# Substitutions in an antibody Fv against a DUF4440 domain-containing protein

The target is a DUF4440 domain-containing protein from *Halioxenophilus aromaticivorans*.

Target sequence: MVQQVINAVEVATNQLDPHALGAMMADDVVIELNINMLGQQQVVSPNKDEYIEVLSQAWTHFEGYQYQRTETDIDLHEDRAVVRAKVRESMVINGQKVAGTSSEEVEIRLVGGEPKITHVVGFSSL

Starting Fv, numbered sequentially along each chain: VH: EVQLVESGGGLVQPGGSLRLSCAASGFTEVAYSLHWVRQAPGKGLEWVASIFSYSGRIYYADSVKGRFTISADTSKNTAYLQMNSLRAEDTAVYYCARRELDLGFSKESYWGQGTLVTVSS VL: DIQMTQSPSSLSASVGDRVTITCRASQSIRNRLAWYQQKPGKAPKLLIYSANNLQSGVPSRFSGSRSGTDFTLTISSLQPEDFATYYCQQNDLSPGTFGQGTKVEIK

This is the structural model for those sequences.
Amino acid sequence: MVQQVINAVEVATNQLDPHALGAMMADDVVIELNINMLGQQQVVSPNKDEYIEVLSQAWTHFEGYQYQRTETDIDLHEDRAVVRAKVRESMVINGQKVAGTSSEEVEIRLVGGEPKITHVVGFSSL
Amino acid sequence: EVQLVESGGGLVQPGGSLRLSCAASGFTEVAYSLHWVRQAPGKGLEWVASIFSYSGRIYYADSVKGRFTISADTSKNTAYLQMNSLRAEDTAVYYCARRELDLGFSKESYWGQGTLVTVSS
Amino acid sequence: DIQMTQSPSSLSASVGDRVTITCRASQSIRNRLAWYQQKPGKAPKLLIYSANNLQSGVPSRFSGSRSGTDFTLTISSLQPEDFATYYCQQNDLSPGTFGQGTKVEIK
Repeated sequence: MVQQVINAVEVATNQLDPHALGAMMADDVVIELNINMLGQQQVVSPNKDEYIEVLSQAWTHFEGYQYQRTETDIDLHEDRAVVRAKVRESMVINGQKVAGTSSEEVEIRLVGGEPKITHVVGFSSL
Repeated sequence: EVQLVESGGGLVQPGGSLRLSCAASGFTEVAYSLHWVRQAPGKGLEWVASIFSYSGRIYYADSVKGRFTISADTSKNTAYLQMNSLRAEDTAVYYCARRELDLGFSKESYWGQGTLVTVSS
Repeated sequence: DIQMTQSPSSLSASVGDRVTITCRASQSIRNRLAWYQQKPGKAPKLLIYSANNLQSGVPSRFSGSRSGTDFTLTISSLQPEDFATYYCQQNDLSPGTFGQGTKVEIK
């Protein structure tokens, strides 16, 4: 169930729980992160372990973290679902409140009979 | 200056045990993975084990599963490879390698000098 | 595990020659391939990451390319200091696996 995966990801992220997040992702998930920083485009393609590890380290510095999907579009196909969302995040780092927005496109397929995220495309602008 | 130093190698009989250490110094707190890679005399590089420091994920080569254990002690900036039930085919130079992980930056790969393990009667 | 098949196992070449070394992955690894140089008695040194990105401090005569699951390391004009053994390593799935190596000998 697509909504079940989406909800589990949101819960895991808000709980800063990398194990729970990783459980929703296929081991061979394809990740593409498009980062626009000061007008400069950058594309990075971590594997699952690297993505989870970087988040795990970053999350040790967050306080009051909130992750919220503000717009969600689900497109169902016979063999997969494509979820497009806009995301708002906020946290406190070193006493300073930081907030940002991003968008993501996530592909969900059955892997071994379980719905798993198999592709992530993210877009952040800073 | 960053540095990785392996220690704990030596001569051991088949069935014996050794514990290798990989002491890190000069590194900043960033996401990283740490790997043990071995090289038998005259042979190529063979990955042995990996640990991801913050997520805690661990992987072993099939040839060492159940016999070797990778671990880390963050208070000592040191990773370990506990090697049990050693066999002649485990004879190799053992390197530790640290791969710093970032999103959006160049990746860095740091290697120690290696420590020799000889398994022989 | 992803198998990396590296060829040739060894080659001899003269200073100034163009040298190519190939690796084939048993499945897609995207561009997640590194090339290492290892000289006798030394730890491996990273030359190229992400298939075609030259590591800082590595001479521009080294380059990498990808076609599907086939990856190539090229040395455009071989120098005396380039005699070494070269390894590819995939980094797309844990565990990161190595090719068996290519020994480059200078005549």

All structures and binding outcomes described here are computed predictions, not measurements.

## Step 1: heavy A31P and light N91S

With heavy A31P and light N91S in the sequence, predicted affinity is about unchanged. Proline rests against target E53, V54 and Q57 as alanine does, and serine keeps the backbone hydrogen bond to target N47, which needs no particular side chain. The starting design remains the current lead.

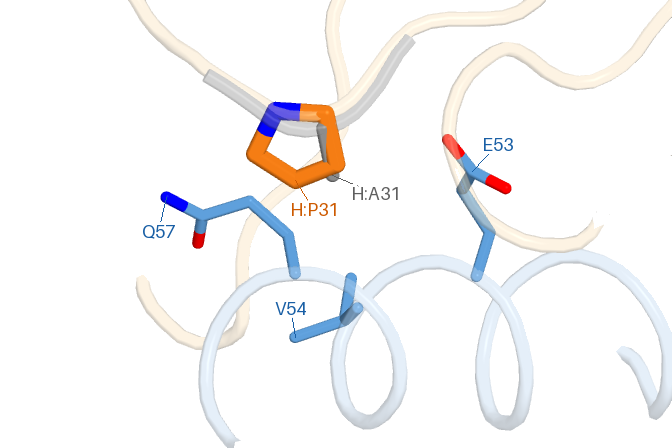
Heavy A31P, with the old side chain in gray, the new one in orange, and target E53, V54 and Q57 in blue. Each close-up shows one of several predicted models, with close polar atoms joined by dashes; the description keeps to bonds found in a majority of the models.

## Step 2: heavy L103F and light D92E

For heavy L103F with light D92E, the prediction is essentially unaltered binding. In CDR-H3, phenylalanine meets the same hydrophobic residues as leucine, target L33 and V54. Glutamate preserves both the charge and the backbone bond to target N47. Neither substitution is kept.

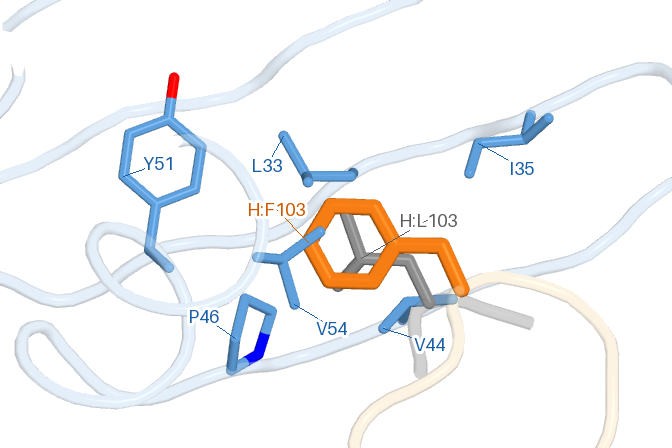
Heavy L103F among target L33, I35, V44, P46, Y51 and V54.

## Step 3: heavy F52S and heavy L103V

The variant with heavy F52S and L103V is dropped, as it is predicted to bind far worse. Heavy F52 lies against target D49 and E53, whereas serine reaches only E53. Valine loses leucine's hold on target L33 and V54. Lost packing is the likely cause, although the two substitutions cannot be separated.

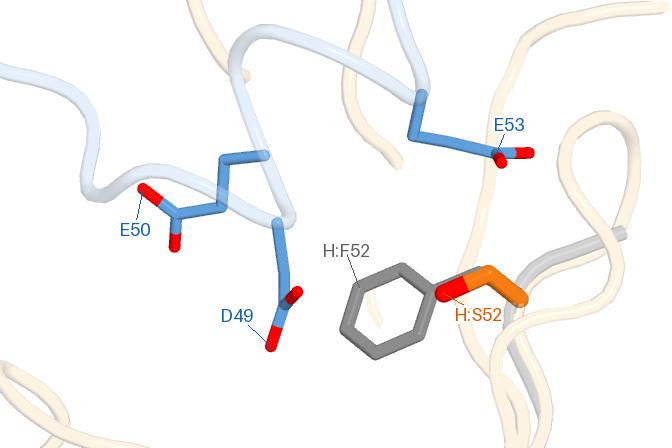
Heavy F52S beside target D49, E50 and E53.

## Step 4: heavy F52G and light R30Y

Once heavy F52G and light R30Y are present, predicted affinity is lower. Glycine removes the ring that covers target D49 and E53. Tyrosine trades a hydrogen bond to the backbone of target S45 for packing against target V30, and light R32 loses its salt bridge to target E50. Either substitution could be responsible, and both are discarded.

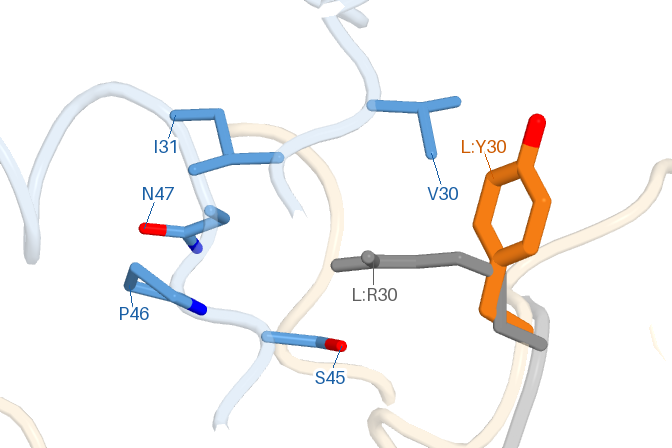
Light R30Y near target V30, I31, S45, P46 and N47.

## Step 5: heavy F52Y and light L93F

Modelling heavy F52Y with light L93F gives much the same binding, so the current lead stands. Tyrosine retains the contacts with target D49 and E53, while phenylalanine leaves target D28 and only grazes N47. Together with steps 3 and 4, this suggests that an aromatic ring suits heavy position 52.

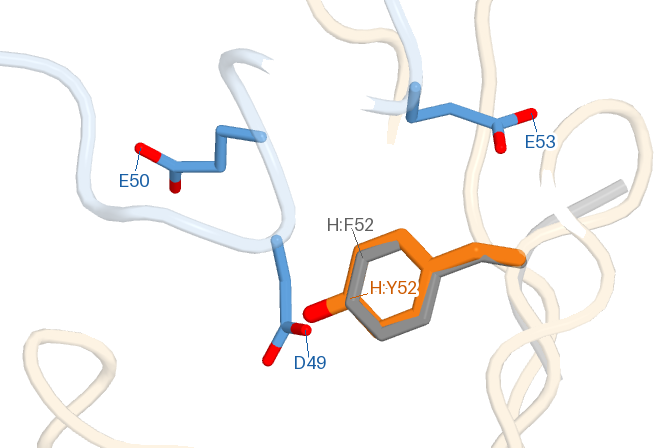
Heavy F52Y beside target D49, E50 and E53.

## Step 6: heavy Y54T and heavy K107M

The variant with heavy Y54T and K107M shows no clear predicted gain or loss and is set aside. Threonine gives up packing against target E53 and T60, but stays against S56 and Q57 and adds a hydrogen bond to E53. Uncharged methionine loses the salt bridge to target E50, which appears dispensable here.

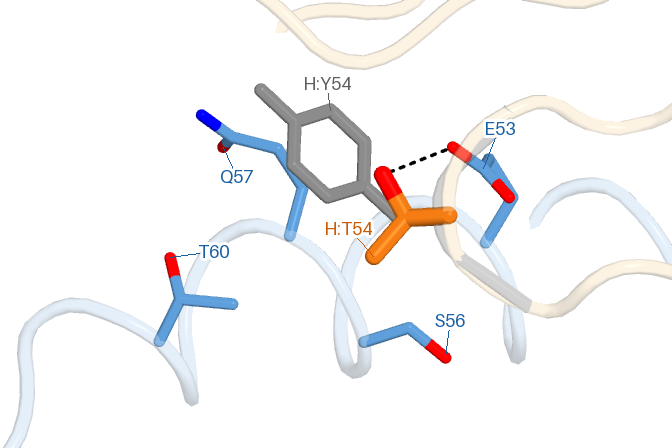
Heavy Y54T alongside target E53, S56, Q57 and T60.

## Step 7: heavy A31L and heavy Y54T

With heavy A31L and Y54T in place, affinity is expected to stay about level. Leucine touches target Q57 but loses alanine's contacts with E53 and V54, so a larger side chain need not cover more surface. Threonine behaves as in step 6, and the salt bridge from heavy R99 to target E50 disappears. The current lead is retained.

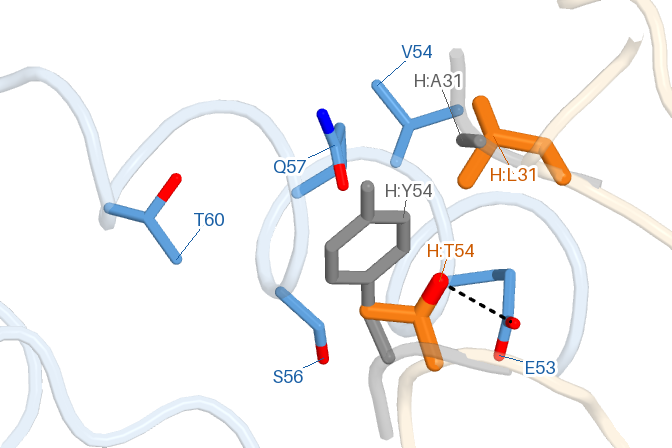
Heavy Y54T and A31L with target E53, V54, S56, Q57 and T60.

## Step 8: light N91D and light D92Q

The computed result for light N91D with D92Q is little change in binding. Aspartate keeps the backbone bond to target N47 but brings a negative charge near target E50, which again loses its bridge to heavy R99. Glutamine replaces a backbone bond to target N47 with glancing contacts. The pair is not carried forward.

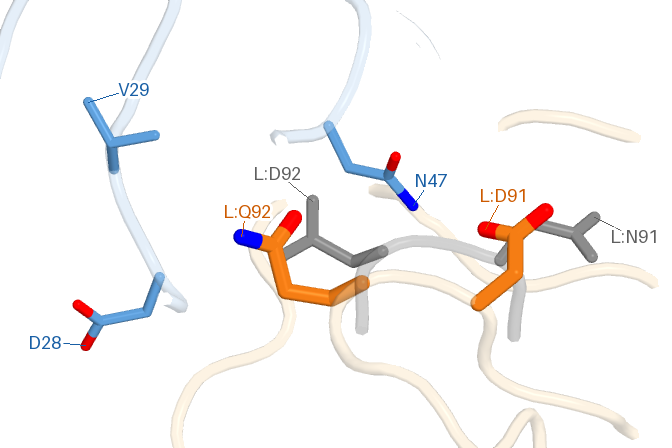
Light N91D and D92Q near target D28, V29 and N47.

## Step 9: heavy S55N and heavy R99K

The variant with heavy S55N and R99K is rejected for weaker predicted binding. Asparagine exchanges serine's side-chain hydrogen bond to target E53 for one to the backbone of target D49. Lysine preserves the salt bridge to target E50. The bulkier amide may fit poorly against the target helix, though an effect of lysine is not excluded.

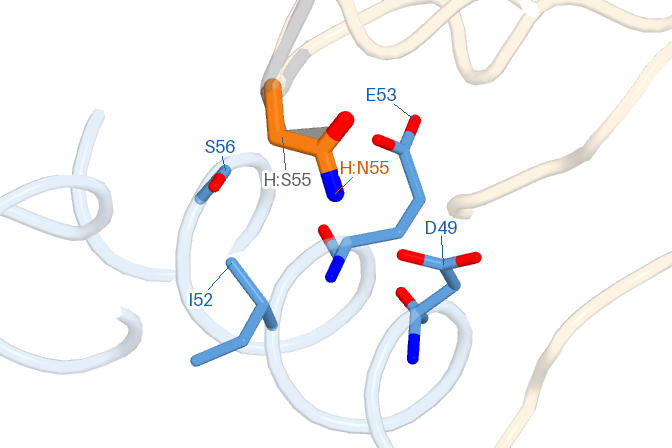
Heavy S55N beside target D49, I52, E53 and S56.

## Step 10: heavy A31T and light N91P

Once heavy A31T and light N91P are introduced, modelled affinity falls. Threonine keeps target E53 but loses V54 and Q57. Proline, which restricts the backbone and has no amide hydrogen, loses the bond to target N47, and light R32 lets go of target S45. Either change may disturb the fit, and neither is kept.

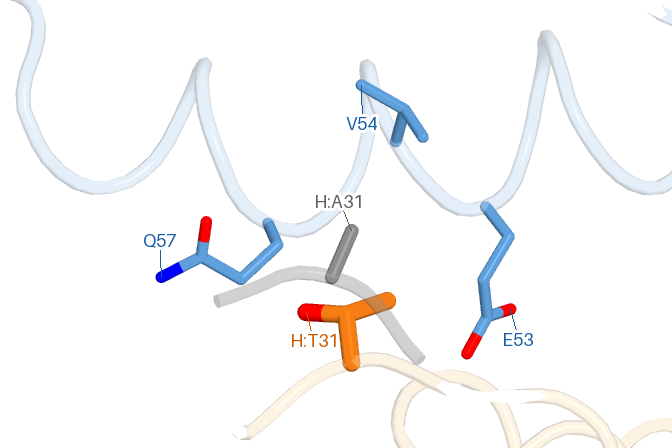
Heavy A31T facing target E53, V54 and Q57.

## Step 11: heavy V30Q and light D92S

For heavy V30Q with light D92S, the model returns roughly unaltered binding. Heavy V30 only brushes target Q57, and glutamine finds no lasting partner. Serine loses the backbone bond to target N47, which, as in step 8, seems to matter little. The current lead stays.

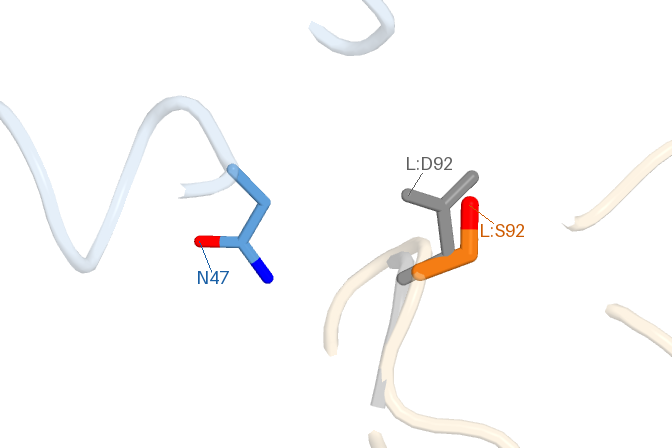
Light D92S next to target N47.

## Step 12: heavy S55G and light S94V

The variant with heavy S55G and light S94V is predicted to break about even and is not adopted. Glycine retains only the backbone bond to target E53, and valine cannot make serine's hydrogen bond to target D49. Neither hydroxyl seems essential, so the lost side-chain bond alone is unlikely to explain step 9.

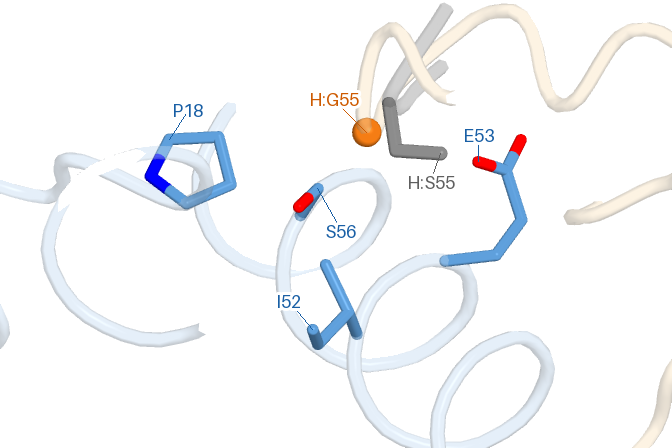
Heavy S55G with target P18, I52, E53 and S56.

## Step 13: heavy L101V and heavy L103F

With heavy L101V and L103F in the sequence, predicted affinity is higher, and this variant becomes the current lead. Valine still lies against target E50 and E53. Phenylalanine keeps target L33 and V54 and now also reaches V44, P46 and Y51, a largely hydrophobic patch suited to a broad ring. Heavy Y32 gains a backbone bond to target E53 and heavy R57 meets target I52, while heavy R99 loses its salt bridge.

The same phenylalanine brings no gain in step 2, where heavy position 101 is leucine. The smaller valine may let the loop seat the ring more fully, but valine is not tested alone, so the credit belongs to the pair.

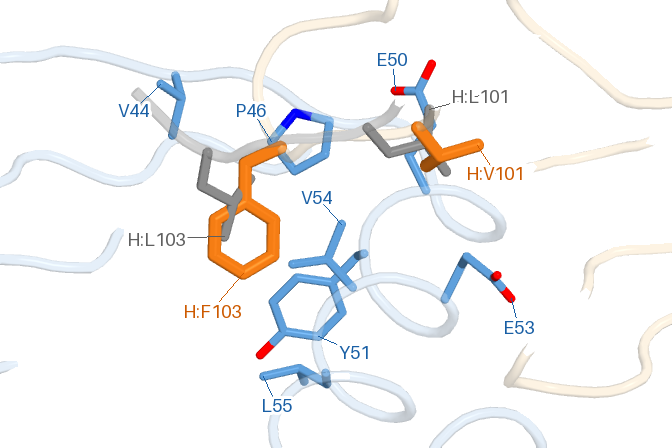
Heavy L103F and L101V among target V44, P46, E50, Y51, E53, V54 and L55.

## Step 14: heavy Y54E and light L93N

The prediction for heavy Y54E with light L93N is impaired binding relative to the new lead. Glutamate loses target T60 and places a carboxylate near the acidic target E53, which loses its bond to heavy Y32. Asparagine gives up the packing that leucine now makes against target D27 and D28. Charge repulsion and lost packing are both plausible causes, and the pair is discarded.

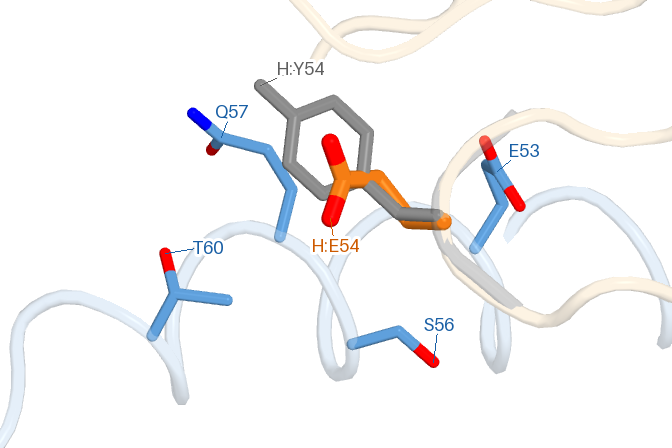
Heavy Y54E alongside target E53, S56, Q57 and T60.

## Step 15: heavy E29D and heavy S53A

The variant with heavy E29D and S53A is kept as the current lead, since it is predicted to bind better. Heavy E29 scarcely reaches target Q57, whereas aspartate makes a backbone hydrogen bond to it. Alanine gives up the side-chain bond that serine by now makes to target E53, but keeps the backbone bond. Smaller side chains may help CDR-H1 and CDR-H2 settle on the helix, though their separate contributions are unknown.

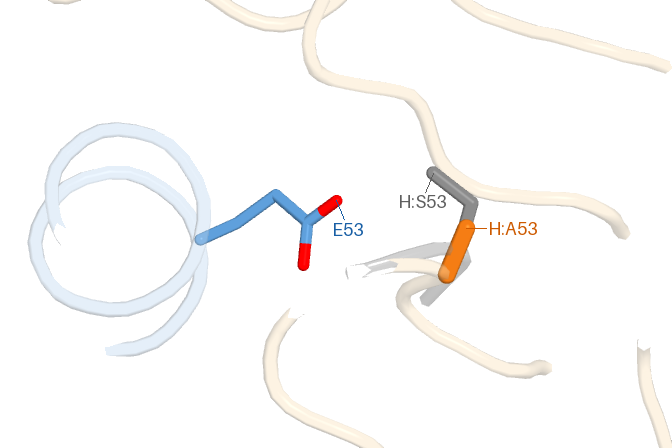
Heavy S53A next to target E53.

## Step 16: heavy A31P and heavy S55T

Once heavy A31P and S55T are added, affinity is expected to be lower, and the current lead stands. Proline preserves the contacts with target E53, V54 and Q57, and threonine those with target I52 and E53. Heavy V101 slips off target E53, but heavy R99 regains its bridge to target E50. The contacts do not clearly explain the decline.

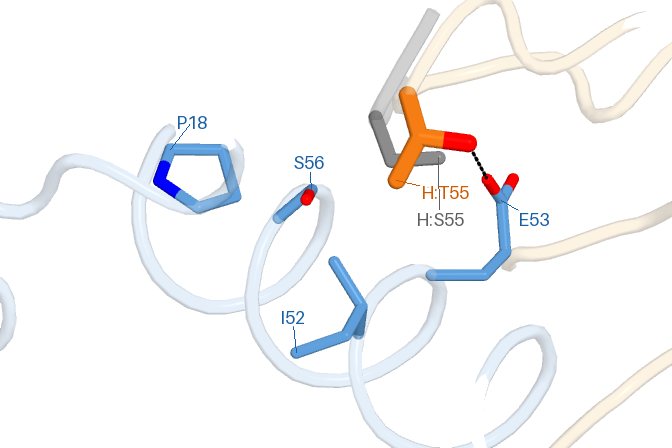
Heavy S55T with target P18, I52, E53 and S56.

## Step 17: heavy A31P and heavy Y54E

Modelling heavy A31P with Y54E gives weaker binding, so neither is kept. Both positions stop packing against target E53, and heavy Y32 again loses its bond to that residue. Glutamate at heavy position 54 accompanies a decline here and in step 14, while threonine is tolerated, which points toward charge repulsion. Proline may also contribute, given step 16, although it is tolerated in step 1.

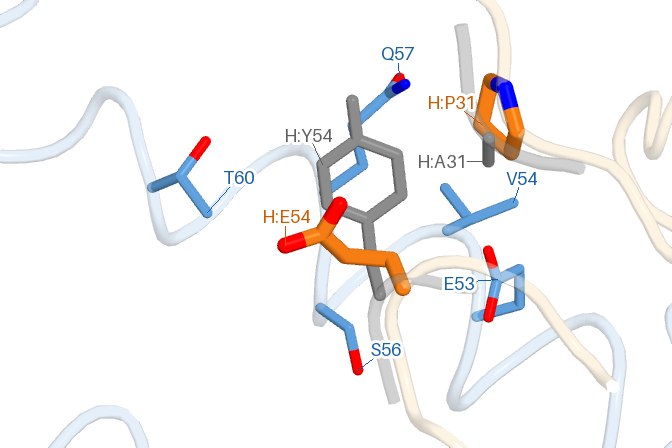
Heavy Y54E and A31P with target E53, V54, S56, Q57 and T60.

## The design with heavy E29D, S53A, L101V and L103F

The best design overall comes from step 15 and carries heavy E29D, S53A, L101V and L103F with the original light chain. It is predicted to bind better than the starting Fv, and its interface is modelled with confidence.

Final sequence: VH: EVQLVESGGGLVQPGGSLRLSCAASGFTDVAYSLHWVRQAPGKGLEWVASIFAYSGRIYYADSVKGRFTISADTSKNTAYLQMNSLRAEDTAVYYCARREVDFGFSKESYWGQGTLVTVSS VL: DIQMTQSPSSLSASVGDRVTITCRASQSIRNRLAWYQQKPGKAPKLLIYSANNLQSGVPSRFSGSRSGTDFTLTISSLQPEDFATYYCQQNDLSPGTFGQGTKVEIK

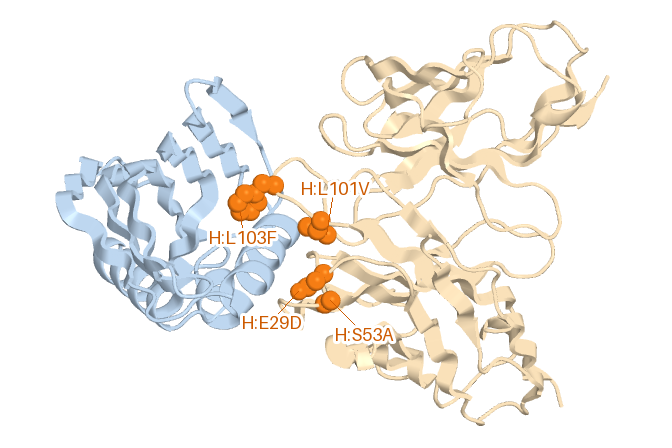
The final complex, with the target in pale blue, the binder in pale orange, and the side chains that differ from the start as orange spheres.

## What this target wants from a binder

The predictions favor a heavy chain that fits closely along the acidic target helix running from K48 to Q57. Heavy Y32, A53, Y54 and S55 make backbone hydrogen bonds to target E53, and heavy D29 makes one to target Q57. Beside the helix, phenylalanine at heavy position 103, paired with valine at 101, covers target L33, V44, P46, Y51 and V54. An aromatic ring appears to suit heavy position 52, an uncharged residue 54, and a small residue 55. Alanine serves well at heavy position 31 and, together with D29, at 53.

Polar side chains complete the modelled interface. Heavy R57 and light R32 form salt bridges with target D49 and E50 respectively, and heavy Y59 hydrogen-bonds to target D49, though none of these is tested by substitution. Light positions 92 and 94 and heavy K107 appear more forgiving.

The predictions argue against shrinking heavy position 52 or 103, placing an acid at heavy 54, or enlarging heavy 55. They also disfavor heavy A31T combined with light N91P, and heavy A31P in the improved design. Because every substitution is made as one of a pair, each preference for an individual position remains an inference.